User: The target is a DUF465 domain-containing protein from Pseudomonas, and the site lies on its helices. The binder is an antibody Fv.

Target: MVAEHNLHKDFPDKVQKFEELRQNNPEFAKLIEQYDALDQEILEIEGMVENSGDEELNRCRRERVVIKDKIARELQGS

Starting design: VH: QITLKESGPTLVKPTQTLTLTCTVSGFSVANYYVNWIRQPPGKALEWLGVIDNKGNTDYNAAFMSRLTITKDNSKNQVVLTMNNMDPVDTATYYCARNERWYRYSPLLYWGQGTLVTVSS VL: DIQMTQSPSSLSASVGDRVTITCKASQDIDDYLAWYQQKPGKAPKLLIYDATTLETGVPDRFSGSGYGTDFTFTISSLQPEDIATYFCQQYDDYPWTFGQGTKLEIK

A model of the two together, with the target as the first chain:
Amino acid sequence: MVAEHNLHKDFPDKVQKFEELRQNNPEFAKLIEQYDALDQEILEIEGMVENSGDEELNRCRRERVVIKDKIARELQGS
Amino acid sequence: QITLKESGPTLVKPTQTLTLTCTVSGFSVANYYVNWIRQPPGKALEWLGVIDNKGNTDYNAAFMSRLTITKDNSKNQVVLTMNNMDPVDTATYYCARNERWYRYSPLLYWGQGTLVTVSS
Amino acid sequence: DIQMTQSPSSLSASVGDRVTITCKASQDIDDYLAWYQQKPGKAPKLLIYDATTLETGVPDRFSGSGYGTDFTFTISSLQPEDIATYFCQQYDDYPWTFGQGTKLEIK
Repeated sequence: MVAEHNLHKDFPDKVQKFEELRQNNPEFAKLIEQYDALDQEILEIEGMVENSGDEELNRCRRERVVIKDKIARELQGS
Repeated sequence: QITLKESGPTLVKPTQTLTLTCTVSGFSVANYYVNWIRQPPGKALEWLGVIDNKGNTDYNAAFMSRLTITKDNSKNQVVLTMNNMDPVDTATYYCARNERWYRYSPLLYWGQGTLVTVSS
Repeated sequence: DIQMTQSPSSLSASVGDRVTITCKASQDIDDYLAWYQQKPGKAPKLLIYDATTLETGVPDRFSGSGYGTDFTFTISSLQPEDIATYFCQQYDDYPWTFGQGTKLEIK
């Protein structure tokens, strides 16, 4: 939801294809679900007052990049 | 440190109800998916079901009619209830946590397992 | 249900050998596949997830490849501590399902 809005900002010339894939491609929808969940987990770790476990935060951020790259490839493919 | 531990009876008579408790430490069951999996002696693992961070459940259809998974966030416990036990249900029962906060992730942390024998 | 067919069911190899285990899914599961190691009397240990990604702390002699339906697990140089049963598992669609396992022994 919030992450979906941010993904549209990252791919502004692909919004129509984004929505077409989200509605018609279940595997694309799974990628969006994973991105949203990771984004929420990252936000919670970043909001912690004390040491949040920098290794875990960096791992989550790397995984989010990997998922975003998969999303980008789907948007660029036919 | 993250741990899961299964506890409950190790011997159950046919037709009785099995109740197993998974007690976790190092994370909150309010945030993660917790699965129950079993392994009959010498056989493959069988996924029984899962309870998600919101308390929603998904069950393997093969066990769904006699299976209930619940949780108590305040006790950090997940409970498996399985009705009408039969000798073919003899297996080691595990609880295991998903790696991430979402469904499509591997099972990273496992309990040690508990062997449940079903016999007269 | 997605069936996971694992091959071979047992394997005997020497220390230093390259070991290959395969897993085939009954439908396309993209890369939603994990490999586990299980030693007698112990719970499974996650080695590889998303088909190719090594879990933290897992030695790099372990590797995975594949996408879609055909997946391969490789130990590049077998060590004595690698004696175990190895399982694949899909997490593309419920119910989660496992391969029947490959028992690996040292000659």

What is the site like?

Advisor: It is rich in glutamate, with some basic and nonpolar residues among the acids. All structures and outcomes here are computed, so each verdict rests on a modelled interface and not on an experiment. Numbering is sequential along each chain.

User: What does light-chain Y32A do? That tyrosine lies against target K30 and hydrogen-bonds to target Q34.

Advisor: Predicted binding is weaker, so the starting design remains the current lead. No reliable pose emerges, and alanine is probably too small to replace either interaction.

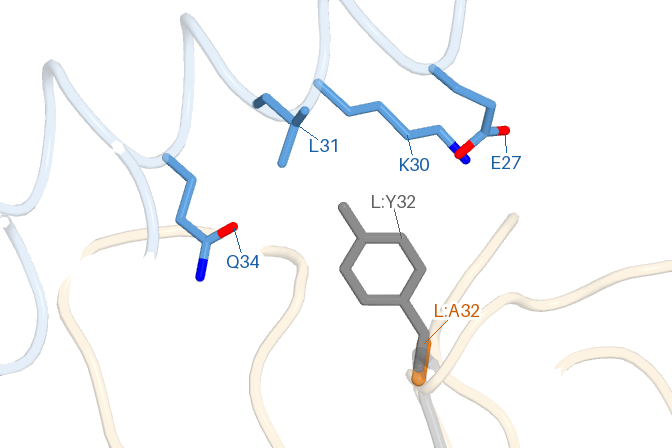
Light-chain Y32A with target E27, K30, L31 and Q34; close-ups show the old side chain gray, the new one orange and target residues blue. The close-ups each come from a single predicted structure, whose polar contacts are dashed; the text goes by what most predictions agree on, which may be fewer bonds.

User: And heavy-chain R100F, in CDR-H3? The arginine forms salt bridges with target E41 and E56.

Advisor: Predicted affinity is higher, and this becomes the current lead. Phenylalanine rests against target L38, R59, C60 and E63, while heavy-chain R97 picks up the bridge to target E56. Covering this partly nonpolar patch seems worth more than the arginine's charge.

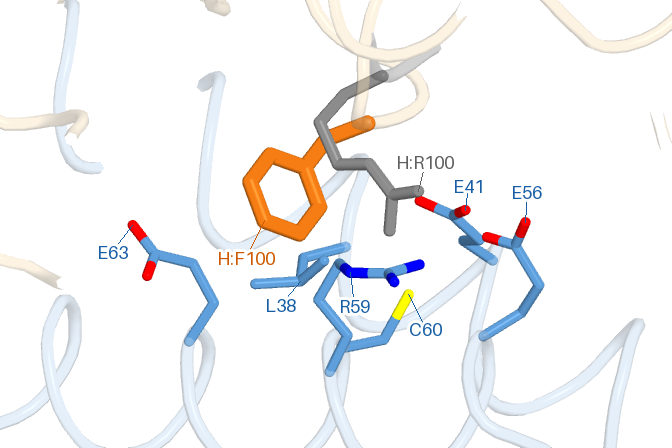
Heavy-chain R100F with target L38, E41, E56, R59, C60 and E63.

User: What about heavy-chain F100R/W101G? Besides that phenylalanine, it replaces a tryptophan touching target Q40, E41 and E44.

Advisor: Predicted binding is far weaker, with no dependable pose. Losing both rings and loosening the loop with glycine could each contribute.

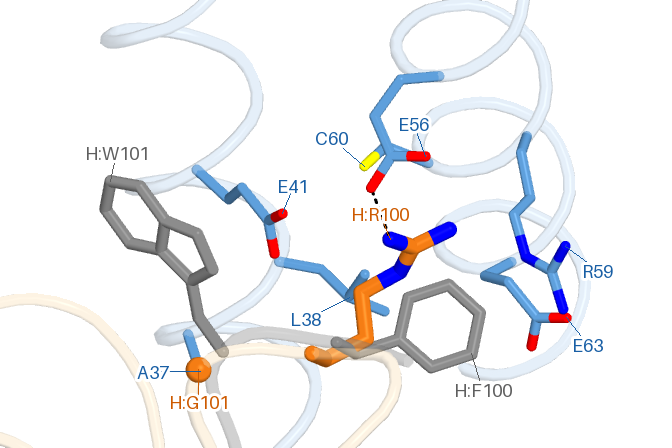
Heavy-chain F100R/W101G with target A37, L38, E41, R59 and C60.

User: Suppose only that tryptophan changes, with heavy-chain W101Y?

Advisor: Predicted affinity is about the same, so the current lead stands. Tyrosine covers the same residues, adds target A37 and hydrogen-bonds to target E44. One aromatic apparently stands in for the other.

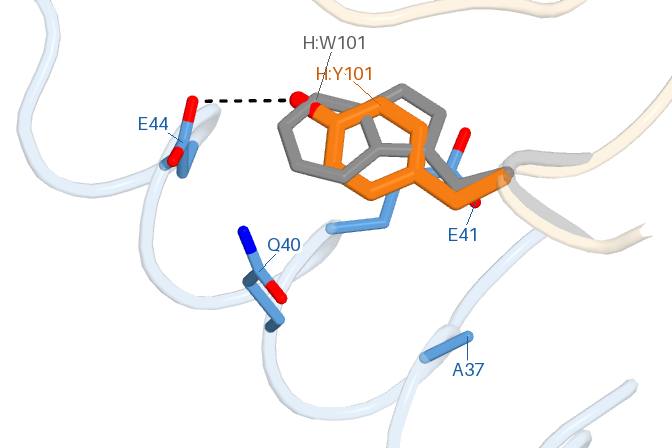
Heavy-chain W101Y with target A37, Q40, E41 and E44.

User: Heavy-chain F100N replaces the ring lying on target L38, R59, C60 and E63. What follows?

Advisor: Much lower predicted affinity. The complex cannot be placed with confidence, and a small polar amide is presumably a poor match for that patch.

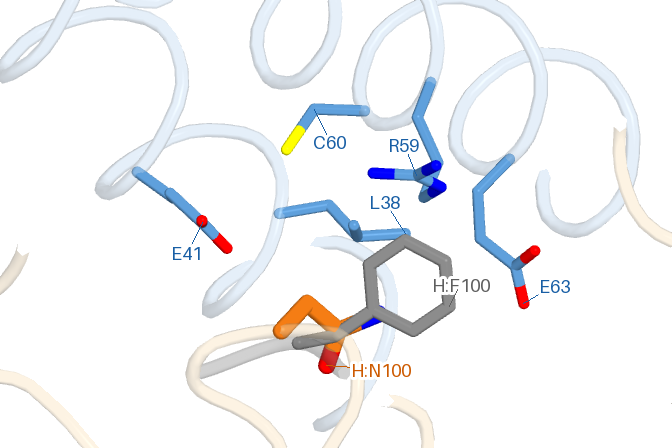
Heavy-chain F100N with target L38, E41, R59, C60 and E63.

User: In CDR-H1, heavy-chain Y32 hydrogen-bonds to target E41. How does Y32D fare?

Advisor: This step makes predicted binding much weaker and leaves no trustworthy pose. A likely cause is repulsion between aspartate and the target's nearby glutamates.

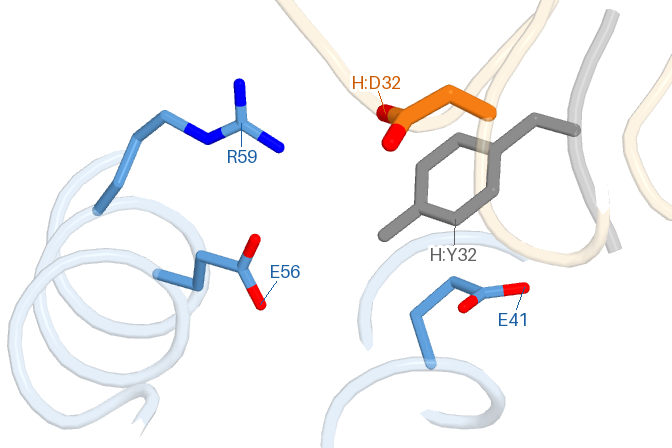
Heavy-chain Y32D with target E41, E56 and R59.

User: And heavy-chain R97K, where the arginine pairs with target E56?

Advisor: Predicted binding is essentially unchanged, and arginine stays. Lysine makes no lasting contact, but heavy-chain I2 and Y109 now touch target E56, and light-chain Y49 meets target E63, which may compensate.

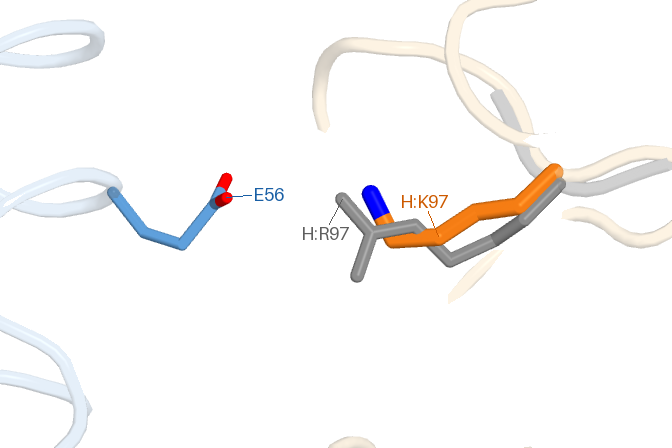
Heavy-chain R97K with target E56.

User: What does heavy-chain F100L do at the patch around target L38 and C60?

Advisor: Predicted affinity is far lower, and the pose is uncertain. Hydrophobicity alone seems insufficient, so the patch may need the size and flat shape of a ring.

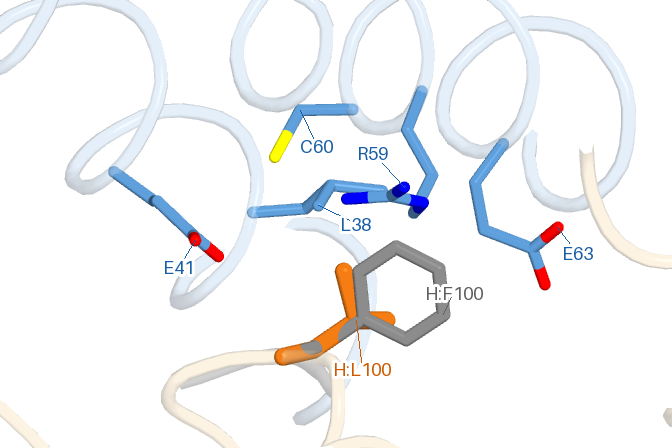
Heavy-chain F100L, laid onto the earlier design's pose, with target L38, E41, R59, C60 and E63.

User: Heavy-chain Y104 leans on target K30. What comes of Y104W?

Advisor: Stronger predicted binding, so the substitution joins R100F in the current lead. Tryptophan spans target K30 and E33, although heavy-chain R103 loses its salt bridge to the latter. The broader ring probably covers more of those side chains' hydrocarbon stems.

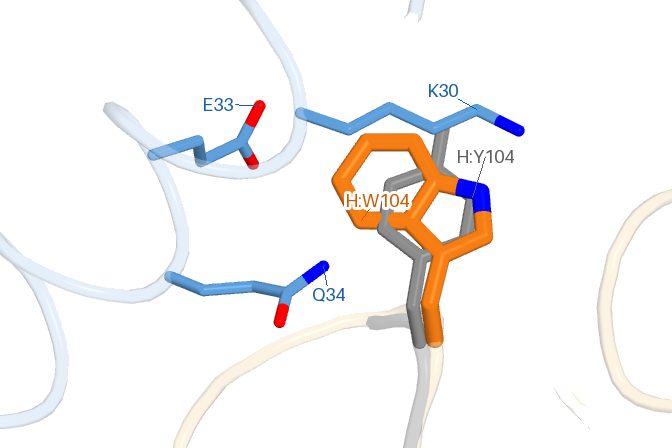
Heavy-chain Y104W with target K30, E33 and Q34.

User: How about heavy-chain W101N? The tryptophan touches target Q40, E41 and E44, with a backbone hydrogen bond to E41.

Advisor: Predicted affinity is higher, and asparagine is carried forward. It keeps only the packing and backbone bond with target E41, while heavy-chain Y109 gains a hydrogen bond to target R59. The contacts do not clearly explain the gain, though a smaller residue may let the loop settle.

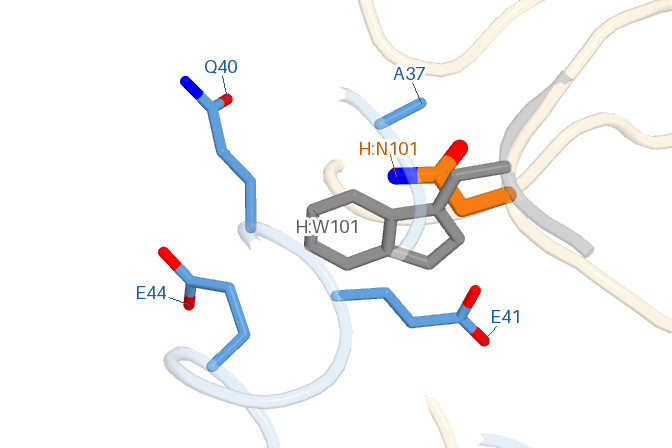
Heavy-chain W101N with target A37, Q40, E41 and E44.

User: Light-chain Y32 still meets target K30 and Q34. What happens with Y32D?

Advisor: Predicted affinity holds level, and tyrosine is retained. Aspartate forms a salt bridge with target K30, while light-chain D92 and D50 lose theirs to target K30 and K70, respectively. The new pairing, unavailable to alanine, may offset the losses.

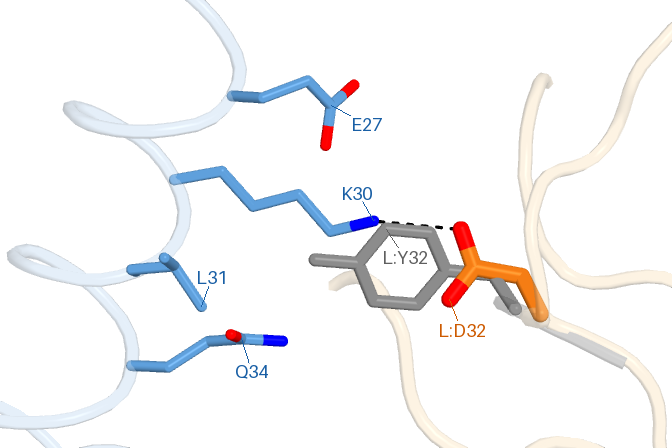
Light-chain Y32D with target E27, K30, L31 and Q34.

User: And heavy-chain F100T/N101W, changing the residues on the target's L38 patch and E41?

Advisor: Predicted binding is far weaker, without a reliable pose. The substitutions are not separated here, but earlier leads accommodate that tryptophan, so losing phenylalanine is the likelier cause.

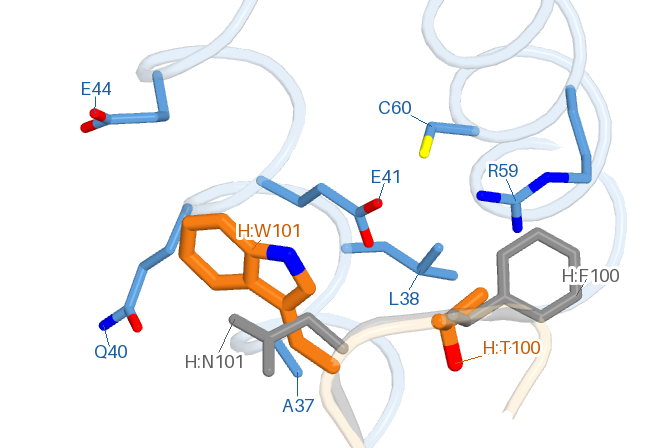
Heavy-chain F100T/N101W with target L38, Q40, E41, E44, R59 and C60.

User: Heavy-chain Y109 hydrogen-bonds to target E56 and R59 and lies against the former. What does Y109R give?

Advisor: Lower predicted affinity. Arginine finds no stable partner, and heavy-chain R97 now sits near the like-charged target R59. Lost hydrogen bonds and crowded positive charge plausibly both matter.

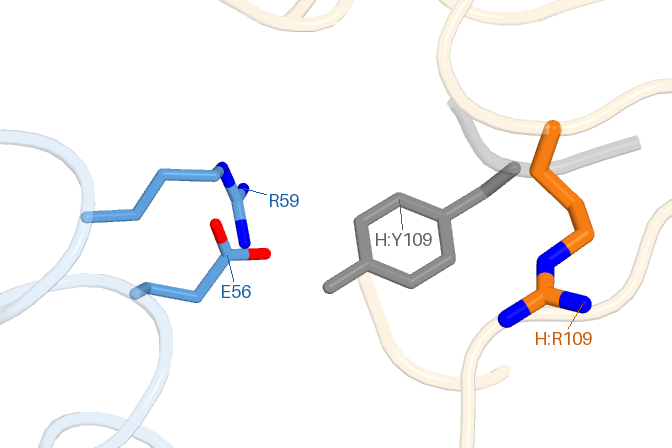
Heavy-chain Y109R with target E56 and R59.

User: What about heavy-chain Y102S? The tyrosine covers target Q34, A37 and L38.

Advisor: Predicted binding is weaker than for the current lead. Serine only grazes target Q34 and A37, suggesting that this largely nonpolar surface needs more bulk.

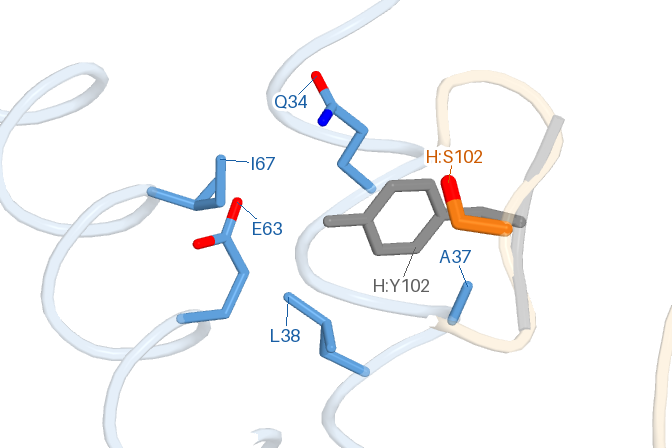
Heavy-chain Y102S with target Q34, A37, L38, E63 and I67.

User: Heavy-chain Y32R/Y102L replaces that same tyrosine and the one contacting target E41. How does this step compare?

Advisor: It has higher predicted affinity, and both substitutions enter the current lead. Arginine forms a salt bridge with target E44, and leucine keeps the packing on target Q34, A37 and L38. Both look chemically suitable, but neither can be credited alone.

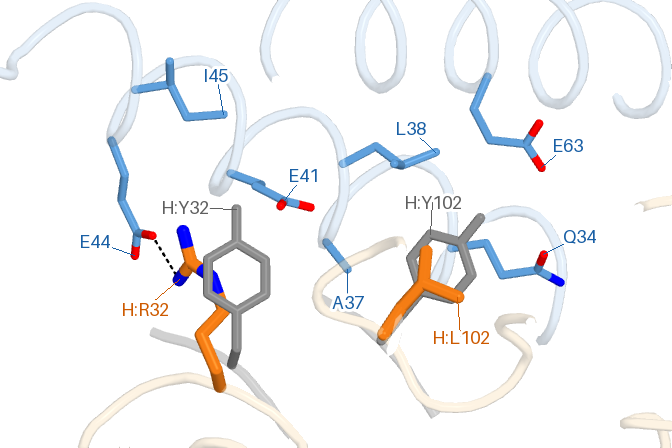
Heavy-chain Y32R/Y102L with target Q34, A37, L38, E41 and E44.

User: And heavy-chain R32L, at the residue paired with target E44?

Advisor: Predicted binding is weaker, so arginine stays. Leucine has no persistent target contact. Together with the aspartate result, this suggests that charge matters here.

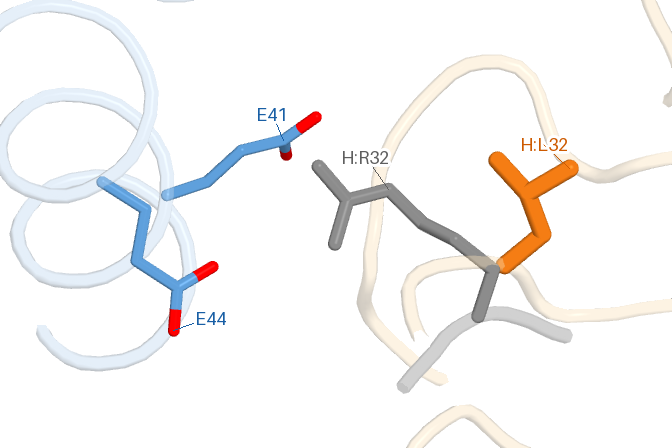
Heavy-chain R32L with target E41 and E44.

User: Heavy-chain R103 now has no regular partner on the target. What does R103P do?

Advisor: There is no appreciable change in predicted affinity, and the current lead is kept. Proline also makes no lasting contact, so this side chain appears to matter little in this background.

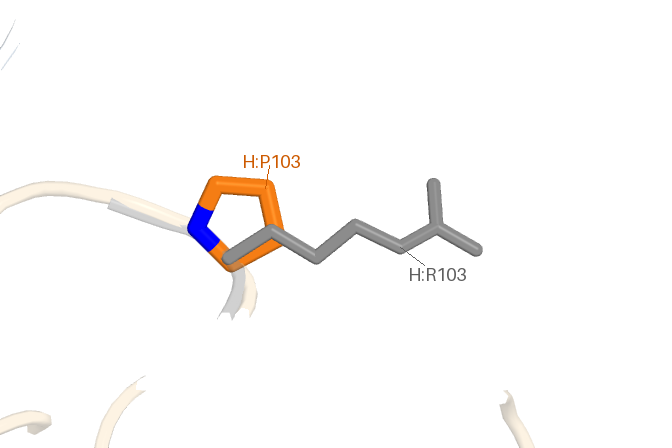
Heavy-chain R103P, with no target residue near enough to draw.

User: In CDR-L2, light-chain E55 forms a salt bridge with target R59. What about E55D?

Advisor: Predicted binding is much the same, and glutamate remains. Aspartate preserves the bridge, although heavy-chain Y109 loses its contacts with target E56 and R59. Either acid seems able to reach.

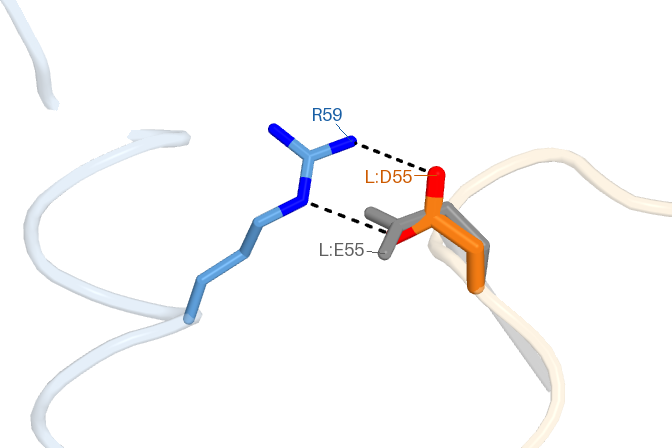
Light-chain E55D with target R59.

User: Which design ranks highest overall?

Advisor: The one carrying heavy-chain Y32R/R100F/W101N/Y102L/Y104W, with the light chain unchanged. Its predicted affinity is far higher than the starting design's, and its interface is modelled with confidence.

Sequence: VH: QITLKESGPTLVKPTQTLTLTCTVSGFSVANRYVNWIRQPPGKALEWLGVIDNKGNTDYNAAFMSRLTITKDNSKNQVVLTMNNMDPVDTATYYCARNEFNLRWSPLLYWGQGTLVTVSS VL: DIQMTQSPSSLSASVGDRVTITCKASQDIDDYLAWYQQKPGKAPKLLIYDATTLETGVPDRFSGSGYGTDFTFTISSLQPEDIATYFCQQYDDYPWTFGQGTKLEIK

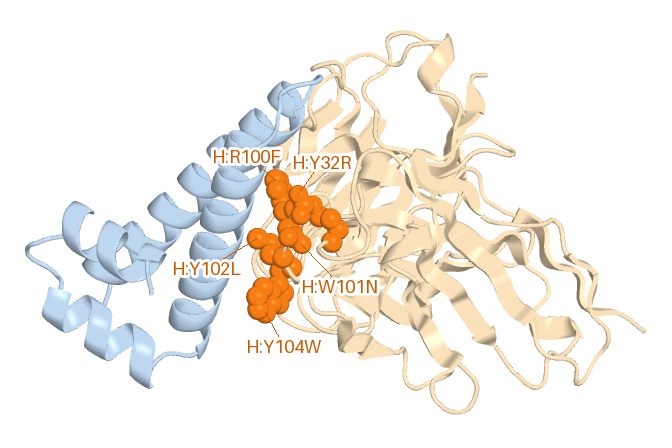
The whole complex, with the target pale blue, the binder pale orange and side chains that differ from the start as orange spheres.

User: What does this target want from a binder?

Advisor: The predictions favor a nonpolar CDR-H3 core surrounded by matched charges. The clearest preference is for heavy-chain F100 against target L38, R59, C60 and E63. Beside it, they favor leucine or tyrosine at heavy-chain 102, tryptophan at heavy-chain 104 over target K30 and E33, and asparagine at heavy-chain 101 against target E41.

Around that core, heavy-chain R32 and R97 pair with target E44 and E56, while heavy-chain E99 and light-chain E55 pair with target R59. Heavy-chain Y109 supplies hydrogen bonds, and light-chain 32 does best with a residue that engages target K30, whether by ring or by charge.

The predictions argue against losing the ring at heavy-chain 100, placing aspartate or leucine at heavy-chain 32, putting arginine at heavy-chain 109, or trimming heavy-chain 102 to serine or light-chain 32 to alanine.